# Reshaping a minibinder for a recombinase catalytic domain

The surface covered by the binder was a patch of strands, flanked by helices and loops, on a resolvase/invertase-type recombinase catalytic domain-containing protein from Eubacteriales. An 87-residue minibinder lay against it with its first and third helices. All structures and binding outcomes here were predicted by computation, and none came from an assay.

Target sequence: MNKYNGTYMYEGLLFIKSMMSFNNVMKQAVEDQAYAFKVGIECNDVAVDDGVSTSVDREQMRNLIEKLETGKYAVLVVEDIYDITRNPEDLMAMMDRINNLVVTIFDLGTMSARYNNHAVEC

Starting binder sequence: SIDKMLKLLKFYIKNMDDLAEEFPEYEDEFEELKKDAEELYDEIEKSEDKDDEEEIKKFKKEVIELGAKFLALFVKIMKDKDEFEEE

Modelled complex:
Amino acid sequence: MNKYNGTYMYEGLLFIKSMMSFNNVMKQAVEDQAYAFKVGIECNDVAVDDGVSTSVDREQMRNLIEKLETGKYAVLVVEDIYDITRNPEDLMAMMDRINNLVVTIFDLGTMSARYNNHAVEC
Amino acid sequence: SIDKMLKLLKFYIKNMDDLAEEFPEYEDEFEELKKDAEELYDEIEKSEDKDDEEEIKKFKKEVIELGAKFLALFVKIMKDKDEFEEE
């Protein structure tokens, strides 16, 4: 968490999974970044997944984990937690992996912080 | 791993103090989370089982839960503040 113009902000990484065009994905990213900023999460970096693969071992997921492993981000922001994966067991395992990097997952769709099968609603 | 958890908890406690001062209407909520963080910090620091994988797993789960609660409270404050400042 950093102080920004006298206000504390979380350092976030925005994850977007979308099969839309590049221009529409970038517009979506800008809108999500602005919304996250209003609620105290500064997402200066974005990880994009084009939705072609559904594997939890997909290149875009490995790249996401590599970014989180840098220690730059305290929060991973997603539009929907199921963008990580649709399989419930794989989702739990990946959320545990991300949480073990000391990164909290924030779901913009539900306005909740997520860990394992739990949500803390704002 | 233990060292990272202790550093993170110390960081949370400091931020909770600062935020309680900045947002006094949420002081009670921050004091409750701070108490939980301080208790967890003491429990981890004094643990005789720092090499026990199950004990470490338990601590990680508790730190993660605390971090999620703090984030949710902070986001709630920022959301409420933004709603007061809209046209």

Each mutant was made from, and compared with, the best design up to that point, called the parent sequence. Replacements were always in the binder.

## Phenylalanine in place of Ala72

Phenylalanine in place of Ala72 left predicted binding about as it was. The alanine, on helix 3, had rested against target Val120. The larger ring found no lasting partner, and the binder shifted, gaining backbone hydrogen bonds through its Lys4 while losing some packing through its Leu71. The parent sequence stayed.

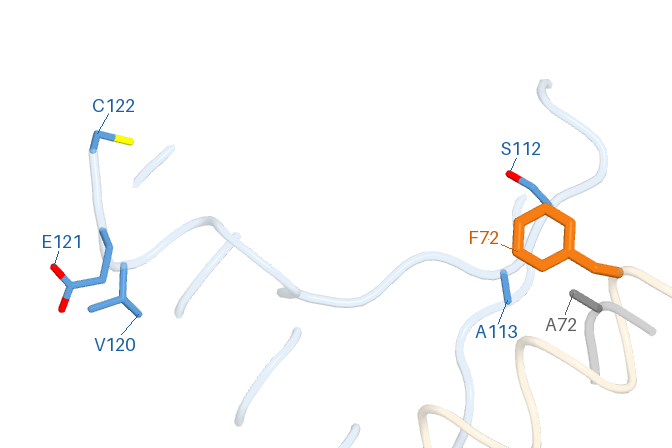
Phenylalanine in place of Ala72 near target Ala113, Val120 and Cys122, with the old side chain gray, the new one orange and target residues blue. The close-ups each come from a single predicted structure, whose polar contacts are dashed; the description keeps to bonds found in a majority of the models.

## Replacing Lys4, Ile64 and Ala68

With isoleucine in place of Lys4, proline in place of Ile64 and arginine in place of Ala68, predicted affinity fell sharply. Lys4 had hydrogen-bonded to the backbone of target Leu101, and the other two had packed against target Tyr115. The discarded mutant had no reliable pose. Proline may have disrupted helix 3, but the replacements could not be judged separately.

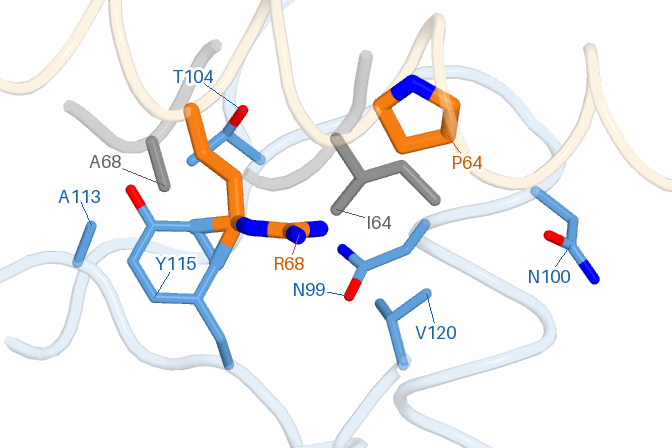
Proline in place of Ile64 and arginine in place of Ala68, with target Asn99, Thr104 and Tyr115.

## Serine in place of Gly67

Serine in place of Gly67 gave stronger predicted binding than the parent sequence. The glycine had grazed target Tyr10 and Thr104, and the serine grazed only Thr104, so contacts hardly explained the gain. Serine may have steadied helix 3, which flexible glycine suits poorly. This mutant became the parent sequence.

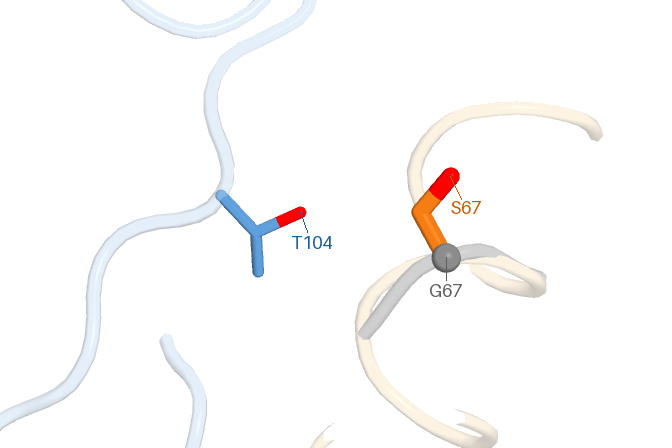
Serine in place of Gly67, beside target Thr104.

## Glutamine in place of Leu19

For glutamine in place of Leu19, the model returned impaired binding. The leucine, on helix 1, had packed against target Tyr8, whereas glutamine only brushed Thr7 and Tyr8. A polar amide probably made a poorer cover for the aromatic ring. Leucine was retained.

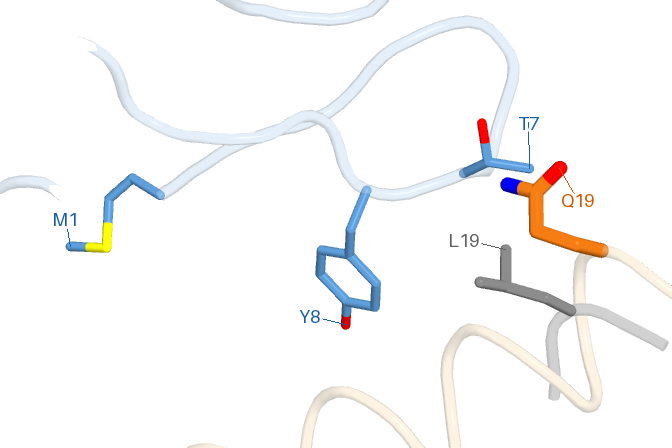
Glutamine in place of Leu19, with target Met1, Thr7 and Tyr8.

## Arginine in place of Leu71

What arginine in place of Leu71 did to predicted binding was weaken it severely. The leucine had nestled among target Tyr10, Val75, Thr104 and Phe106, and the mutant could not be placed with confidence. Burying a charge in this largely nonpolar pocket was the likely cost. Leucine stayed.

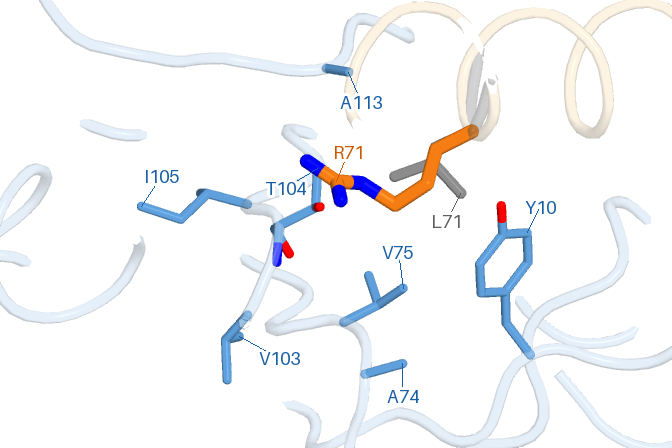
Arginine in place of Leu71, laid onto the earlier design's pose, with target Tyr10, Val75 and Thr104.

## Arginine in place of Ser67

Arginine in place of Ser67 sent predicted affinity down. It reached much further than serine, packing on target Tyr10 and hydrogen-bonding to Thr104 and the backbones of Ala74 and Val102. However, the binder moved, separating its Ile64 from target Tyr115 and its Leu71 from target Val75. The new bonds apparently did not repay the disturbed packing, and serine was kept.

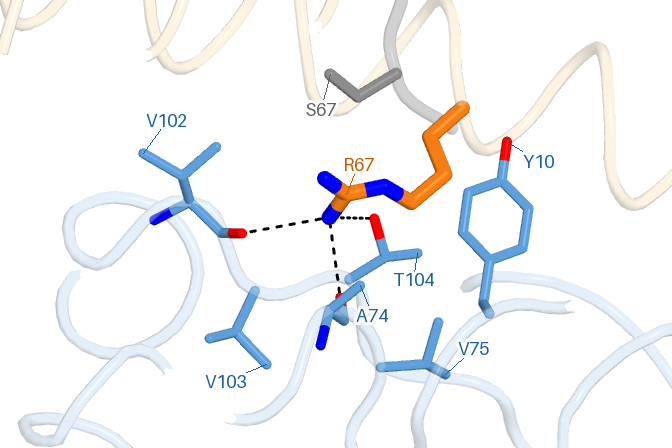
Arginine in place of Ser67, with target Tyr10, Ala74, Val102 and Thr104.

## Lysine in place of Asp82

Lysine in place of Asp82 was predicted to be roughly equivalent to the parent sequence. Either residue in this binder loop leaned against target Lys38. Since reversing the charge mattered so little, the contact probably owed little to electrostatic attraction. The replacement was not adopted.

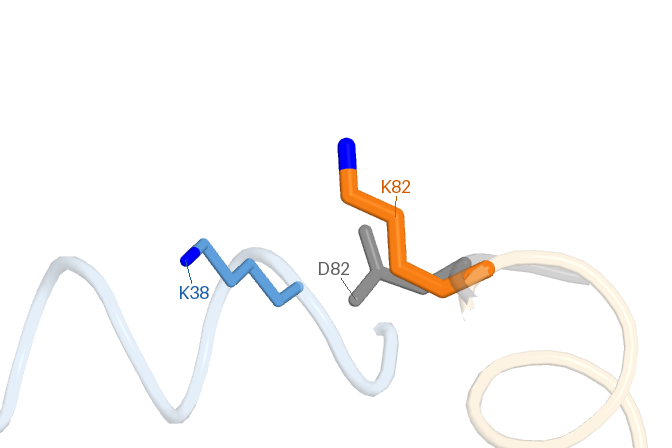
Lysine in place of Asp82, beside target Lys38.

## Replacing Phe11, Asp18 and Ala68

Methionine in place of Phe11, glutamate in place of Asp18 and serine in place of Ala68 together left modelled binding essentially unaltered. Methionine skimmed target Met1 as phenylalanine had, and serine preserved the packing on target Tyr115. Glutamate turned a glancing contact with target Tyr8 into a hydrogen bond, but packing was lost elsewhere. None was carried forward.

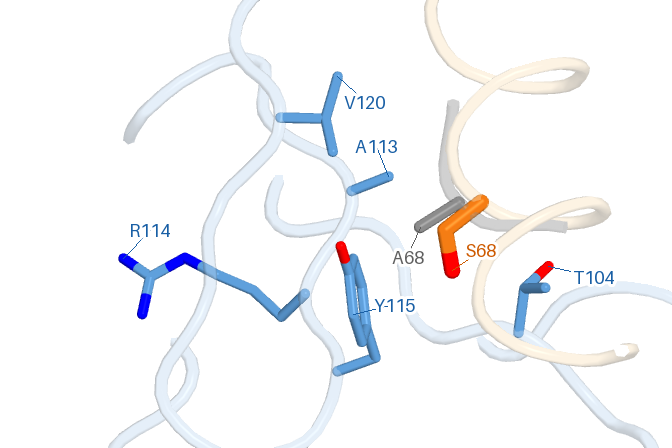
Serine in place of Ala68, with target Thr104, Tyr115 and Val120.

## Asparagine in place of Glu87

The effect of asparagine in place of Glu87 was to weaken predicted binding. Neither version of the binder's last residue held on to the target. Binder Lys69 lost its contact with target Val120, but that had also happened in neutral mutants, leaving the decline unexplained. Glutamate remained.

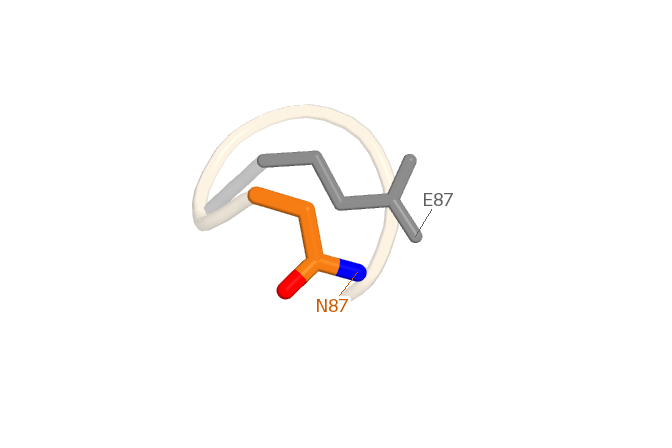
Asparagine in place of Glu87, with no target residue near enough to draw.

## Aspartate in place of Glu21

With aspartate in place of Glu21, predicted affinity went up. Neither acid at this helix 1 position made a stable target contact. Elsewhere, binder Lys76 gained packing on target Cys122 and binder Lys79 lost it on target Val39, which offered no clear explanation. The mutant became the parent sequence.

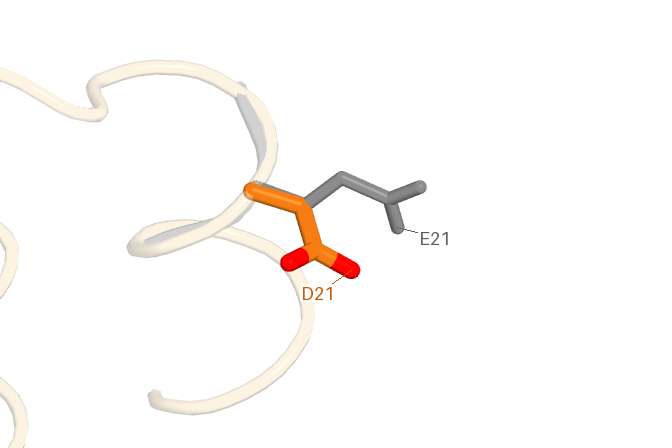
Aspartate in place of Glu21, with no target residue within drawing range.

## Methionine in place of Ser1

Methionine in place of Ser1 was predicted to bind more weakly than the parent sequence. Unlike serine, it packed against target Val102, and binder Ile64 also gained neighbors. Meanwhile, binder Glu22 lost target Tyr8 and binder Lys76 lost target Cys122. These exchanges did not clearly account for the result, and serine stayed.

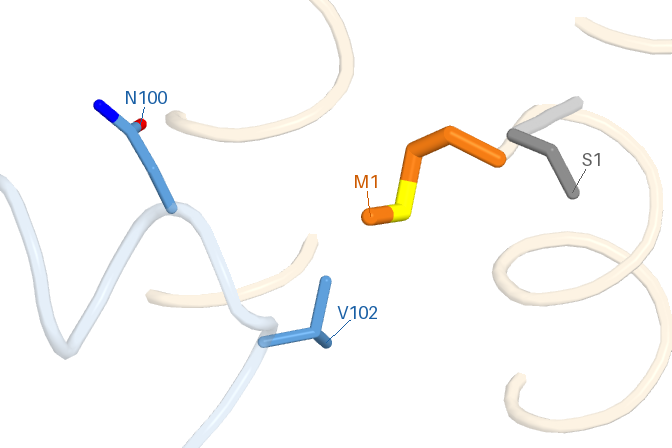
Methionine in place of Ser1, with the old binder laid onto the new pose, near target Asn100 and Val102.

## Valine in place of Met78

The model reported little change in binding for valine in place of Met78. Methionine had extended from helix 3 to target Val39 and Gly40, while the shorter valine met Lys38 in a shifted pose. New hydrogen bonds from binder Lys4 to the target backbone may have offset lost packing. The parent sequence was kept.

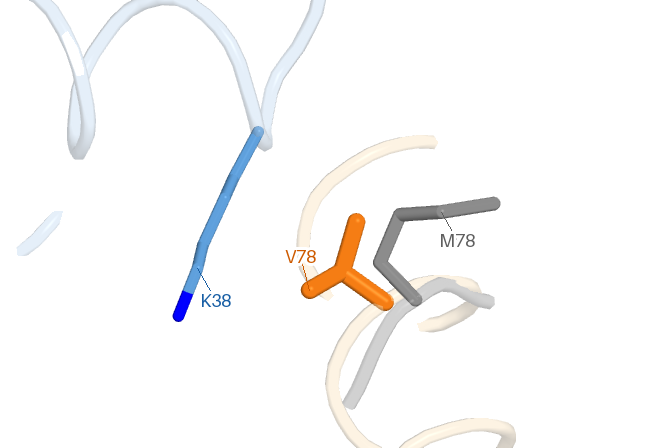
Valine in place of Met78, with the old binder laid onto the new pose, beside target Lys38.

## Phenylalanine in place of Lys76

Phenylalanine in place of Lys76 made no real difference to predicted binding. The lysine's contact with target Cys122 vanished, and the ring found no substitute. The binder shifted, again with new backbone hydrogen bonds from its Lys4. The Cys122 contact thus seemed dispensable, though lysine was retained.

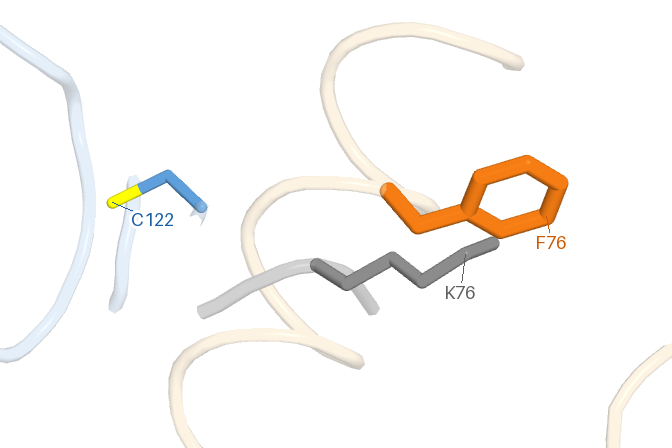
Phenylalanine in place of Lys76, near target Cys122.

## Replacing Lys61, Ala72 and Asp82

Asparagine in place of Lys61, phenylalanine in place of Ala72 and tyrosine in place of Asp82 brought predicted affinity far down. The original residues had grazed target Asn116 and packed on Val120 and Lys38, respectively. No trustworthy pose emerged, and the mutant was dropped. Phe72 alone had been tolerated in the starting design, suggesting that the other replacements or the combination were responsible.

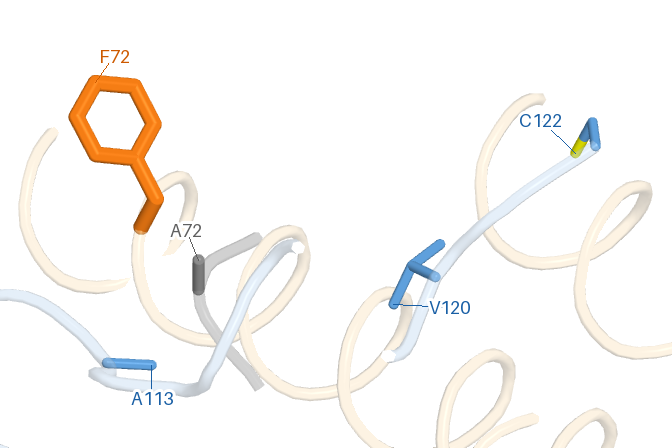
Phenylalanine in place of Ala72, with target Ala113, Val120 and Cys122.

## Replacing Leu19, Glu22 and Ile64

Against the parent sequence, phenylalanine in place of Leu19, leucine in place of Glu22 and leucine in place of Ile64 gave much weaker predicted binding. Positions 19 and 22 kept their partners, including target Tyr8. Leu64 still met target Asn99 but traded Tyr115 for Val102 and Thr104. Isoleucine's shape may have fitted better, although this mutant could not isolate the cause. All three were discarded.

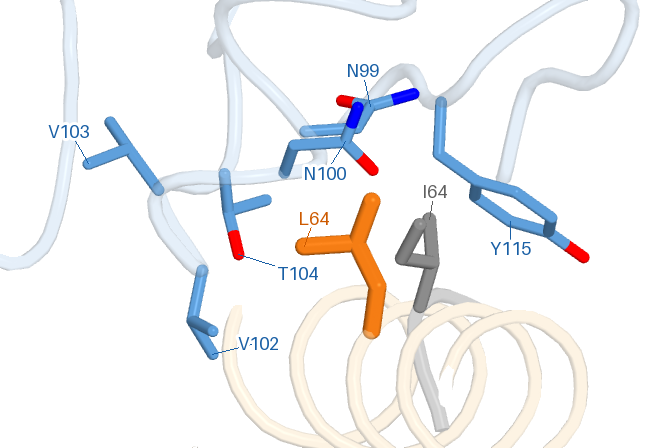
Leucine in place of Ile64, with target Asn99, Val102, Thr104 and Tyr115.

## Replacing Leu8, Asp18 and Leu71

For glycine in place of Leu8, alanine in place of Asp18 and arginine in place of Leu71, the model returned badly impaired binding. Leu8 had packed on target Val102, Asp18 had brushed target Tyr8, and Leu71 had filled the pocket by target Tyr10 and Phe106. The pose became uncertain, as with Arg71 alone, so that replacement was probably sufficient to explain the loss. The parent sequence stood.

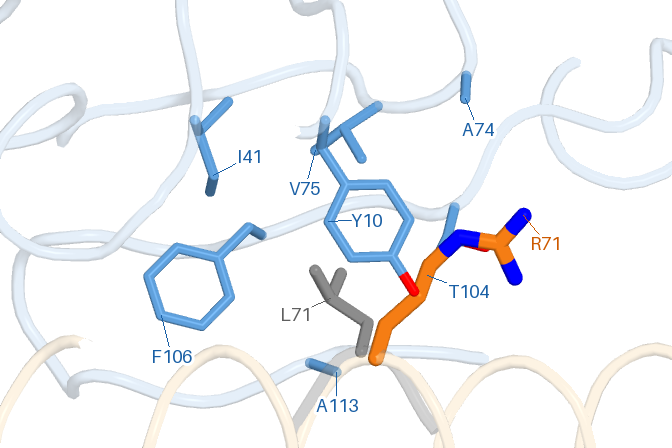
Arginine in place of Leu71, laid onto the earlier design's pose, with target Tyr10, Val75 and Phe106.

## Replacing Phe11, Tyr12 and Glu83

Lysine in place of Phe11, tryptophan in place of Tyr12 and valine in place of Glu83 together strengthened predicted binding. Where phenylalanine had merely grazed target Met1, lysine hydrogen-bonded to its backbone and to Asn2. Trp12, like the tyrosine, had no steady partner, and Val83 newly brushed target Thr7. Binder Asn15 and Asp18 also engaged target Tyr8. A hydrogen-bond donor plausibly suited the start of the target chain, but no replacement could be credited alone. All three entered the parent sequence.

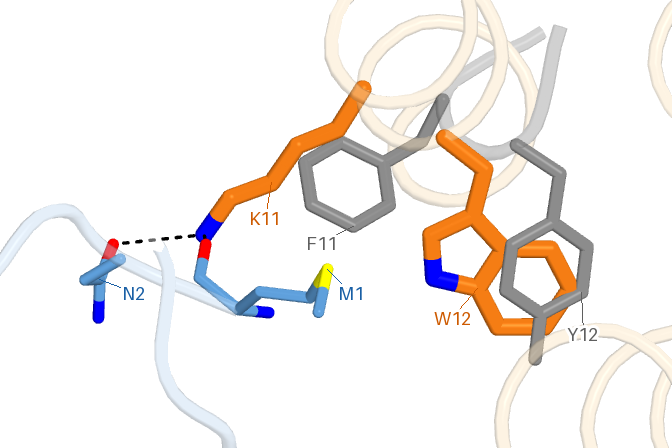
Lysine in place of Phe11 and tryptophan in place of Tyr12, with target Met1 and Asn2.

## Replacing Phe70, Met78 and Lys79

With methionine in place of Phe70, tryptophan in place of Met78 and threonine in place of Lys79, predicted affinity dropped steeply. Position 70 loosened its hold on target Met1, as did position 79 on Val39 and Met111. Tryptophan spread beyond target Val39 to Thr7, Met9, Lys38 and Gly40, while binder Phe84 lost Met9 and Gly40. The bulky ring may have displaced Phe84, though its effect was not isolated. The mutant was set aside.

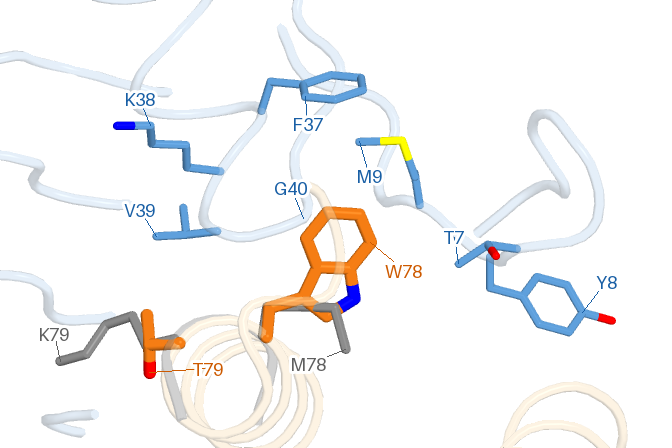
Tryptophan in place of Met78 and threonine in place of Lys79, with target Met9, Lys38, Val39 and Gly40.

## The resulting design

The best design carried Lys11, Trp12, Asp21, Ser67 and Val83. It was predicted to bind far better than the start, with a confidently modelled interface.

Final binder sequence: SIDKMLKLLKKWIKNMDDLADEFPEYEDEFEELKKDAEELYDEIEKSEDKDDEEEIKKFKKEVIELSAKFLALFVKIMKDKDVFEEE

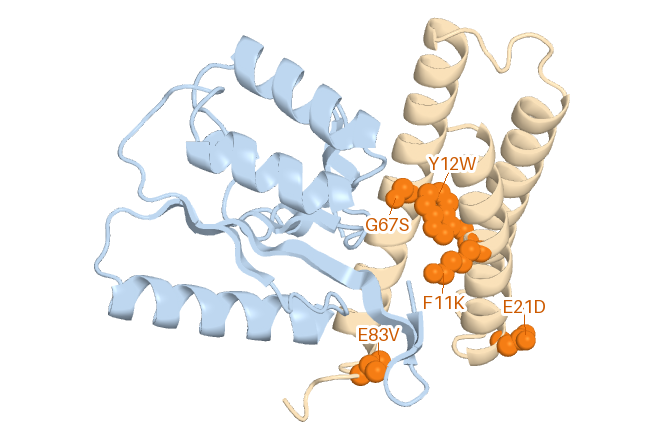
The whole final complex, with the target pale blue, the binder pale orange and side chains that differ from the start as orange spheres.

## What this target wants from a binder

The predictions favored a nonpolar core on helix 3. Binder Leu71 occupied the pocket lined by target Tyr10, Ile41, Val75, Thr104, Phe106 and Ala113, with binder Phe70, Phe74 and Val75 packing nearby. Binder Ile64 and Ala68 covered target Tyr115. Position 67 did best with a small serine, which hydrogen-bonded to target Thr104 in the final model.

Along helix 1, the predictions favored leucine over glutamine at position 19, against target Tyr8. The best design also placed polar groups around the core: Lys11 at target Met1 and Asn2, Asp18 at target Tyr8, Lys57 in a salt bridge with target Asp96, and Lys60 at the backbone of target Asn100. Its Phe84 rested against target Met9, Phe37 and Gly40.

The clearest things to avoid were arginine at binder positions 67 and 71 and, less certainly, replacing Ile64 or crowding Phe84. Positions 72, 76, 78 and 82 each tolerated a single replacement without benefit. Extra contacts alone did not ensure better predicted binding, and larger side chains tended to be accompanied by lost packing elsewhere.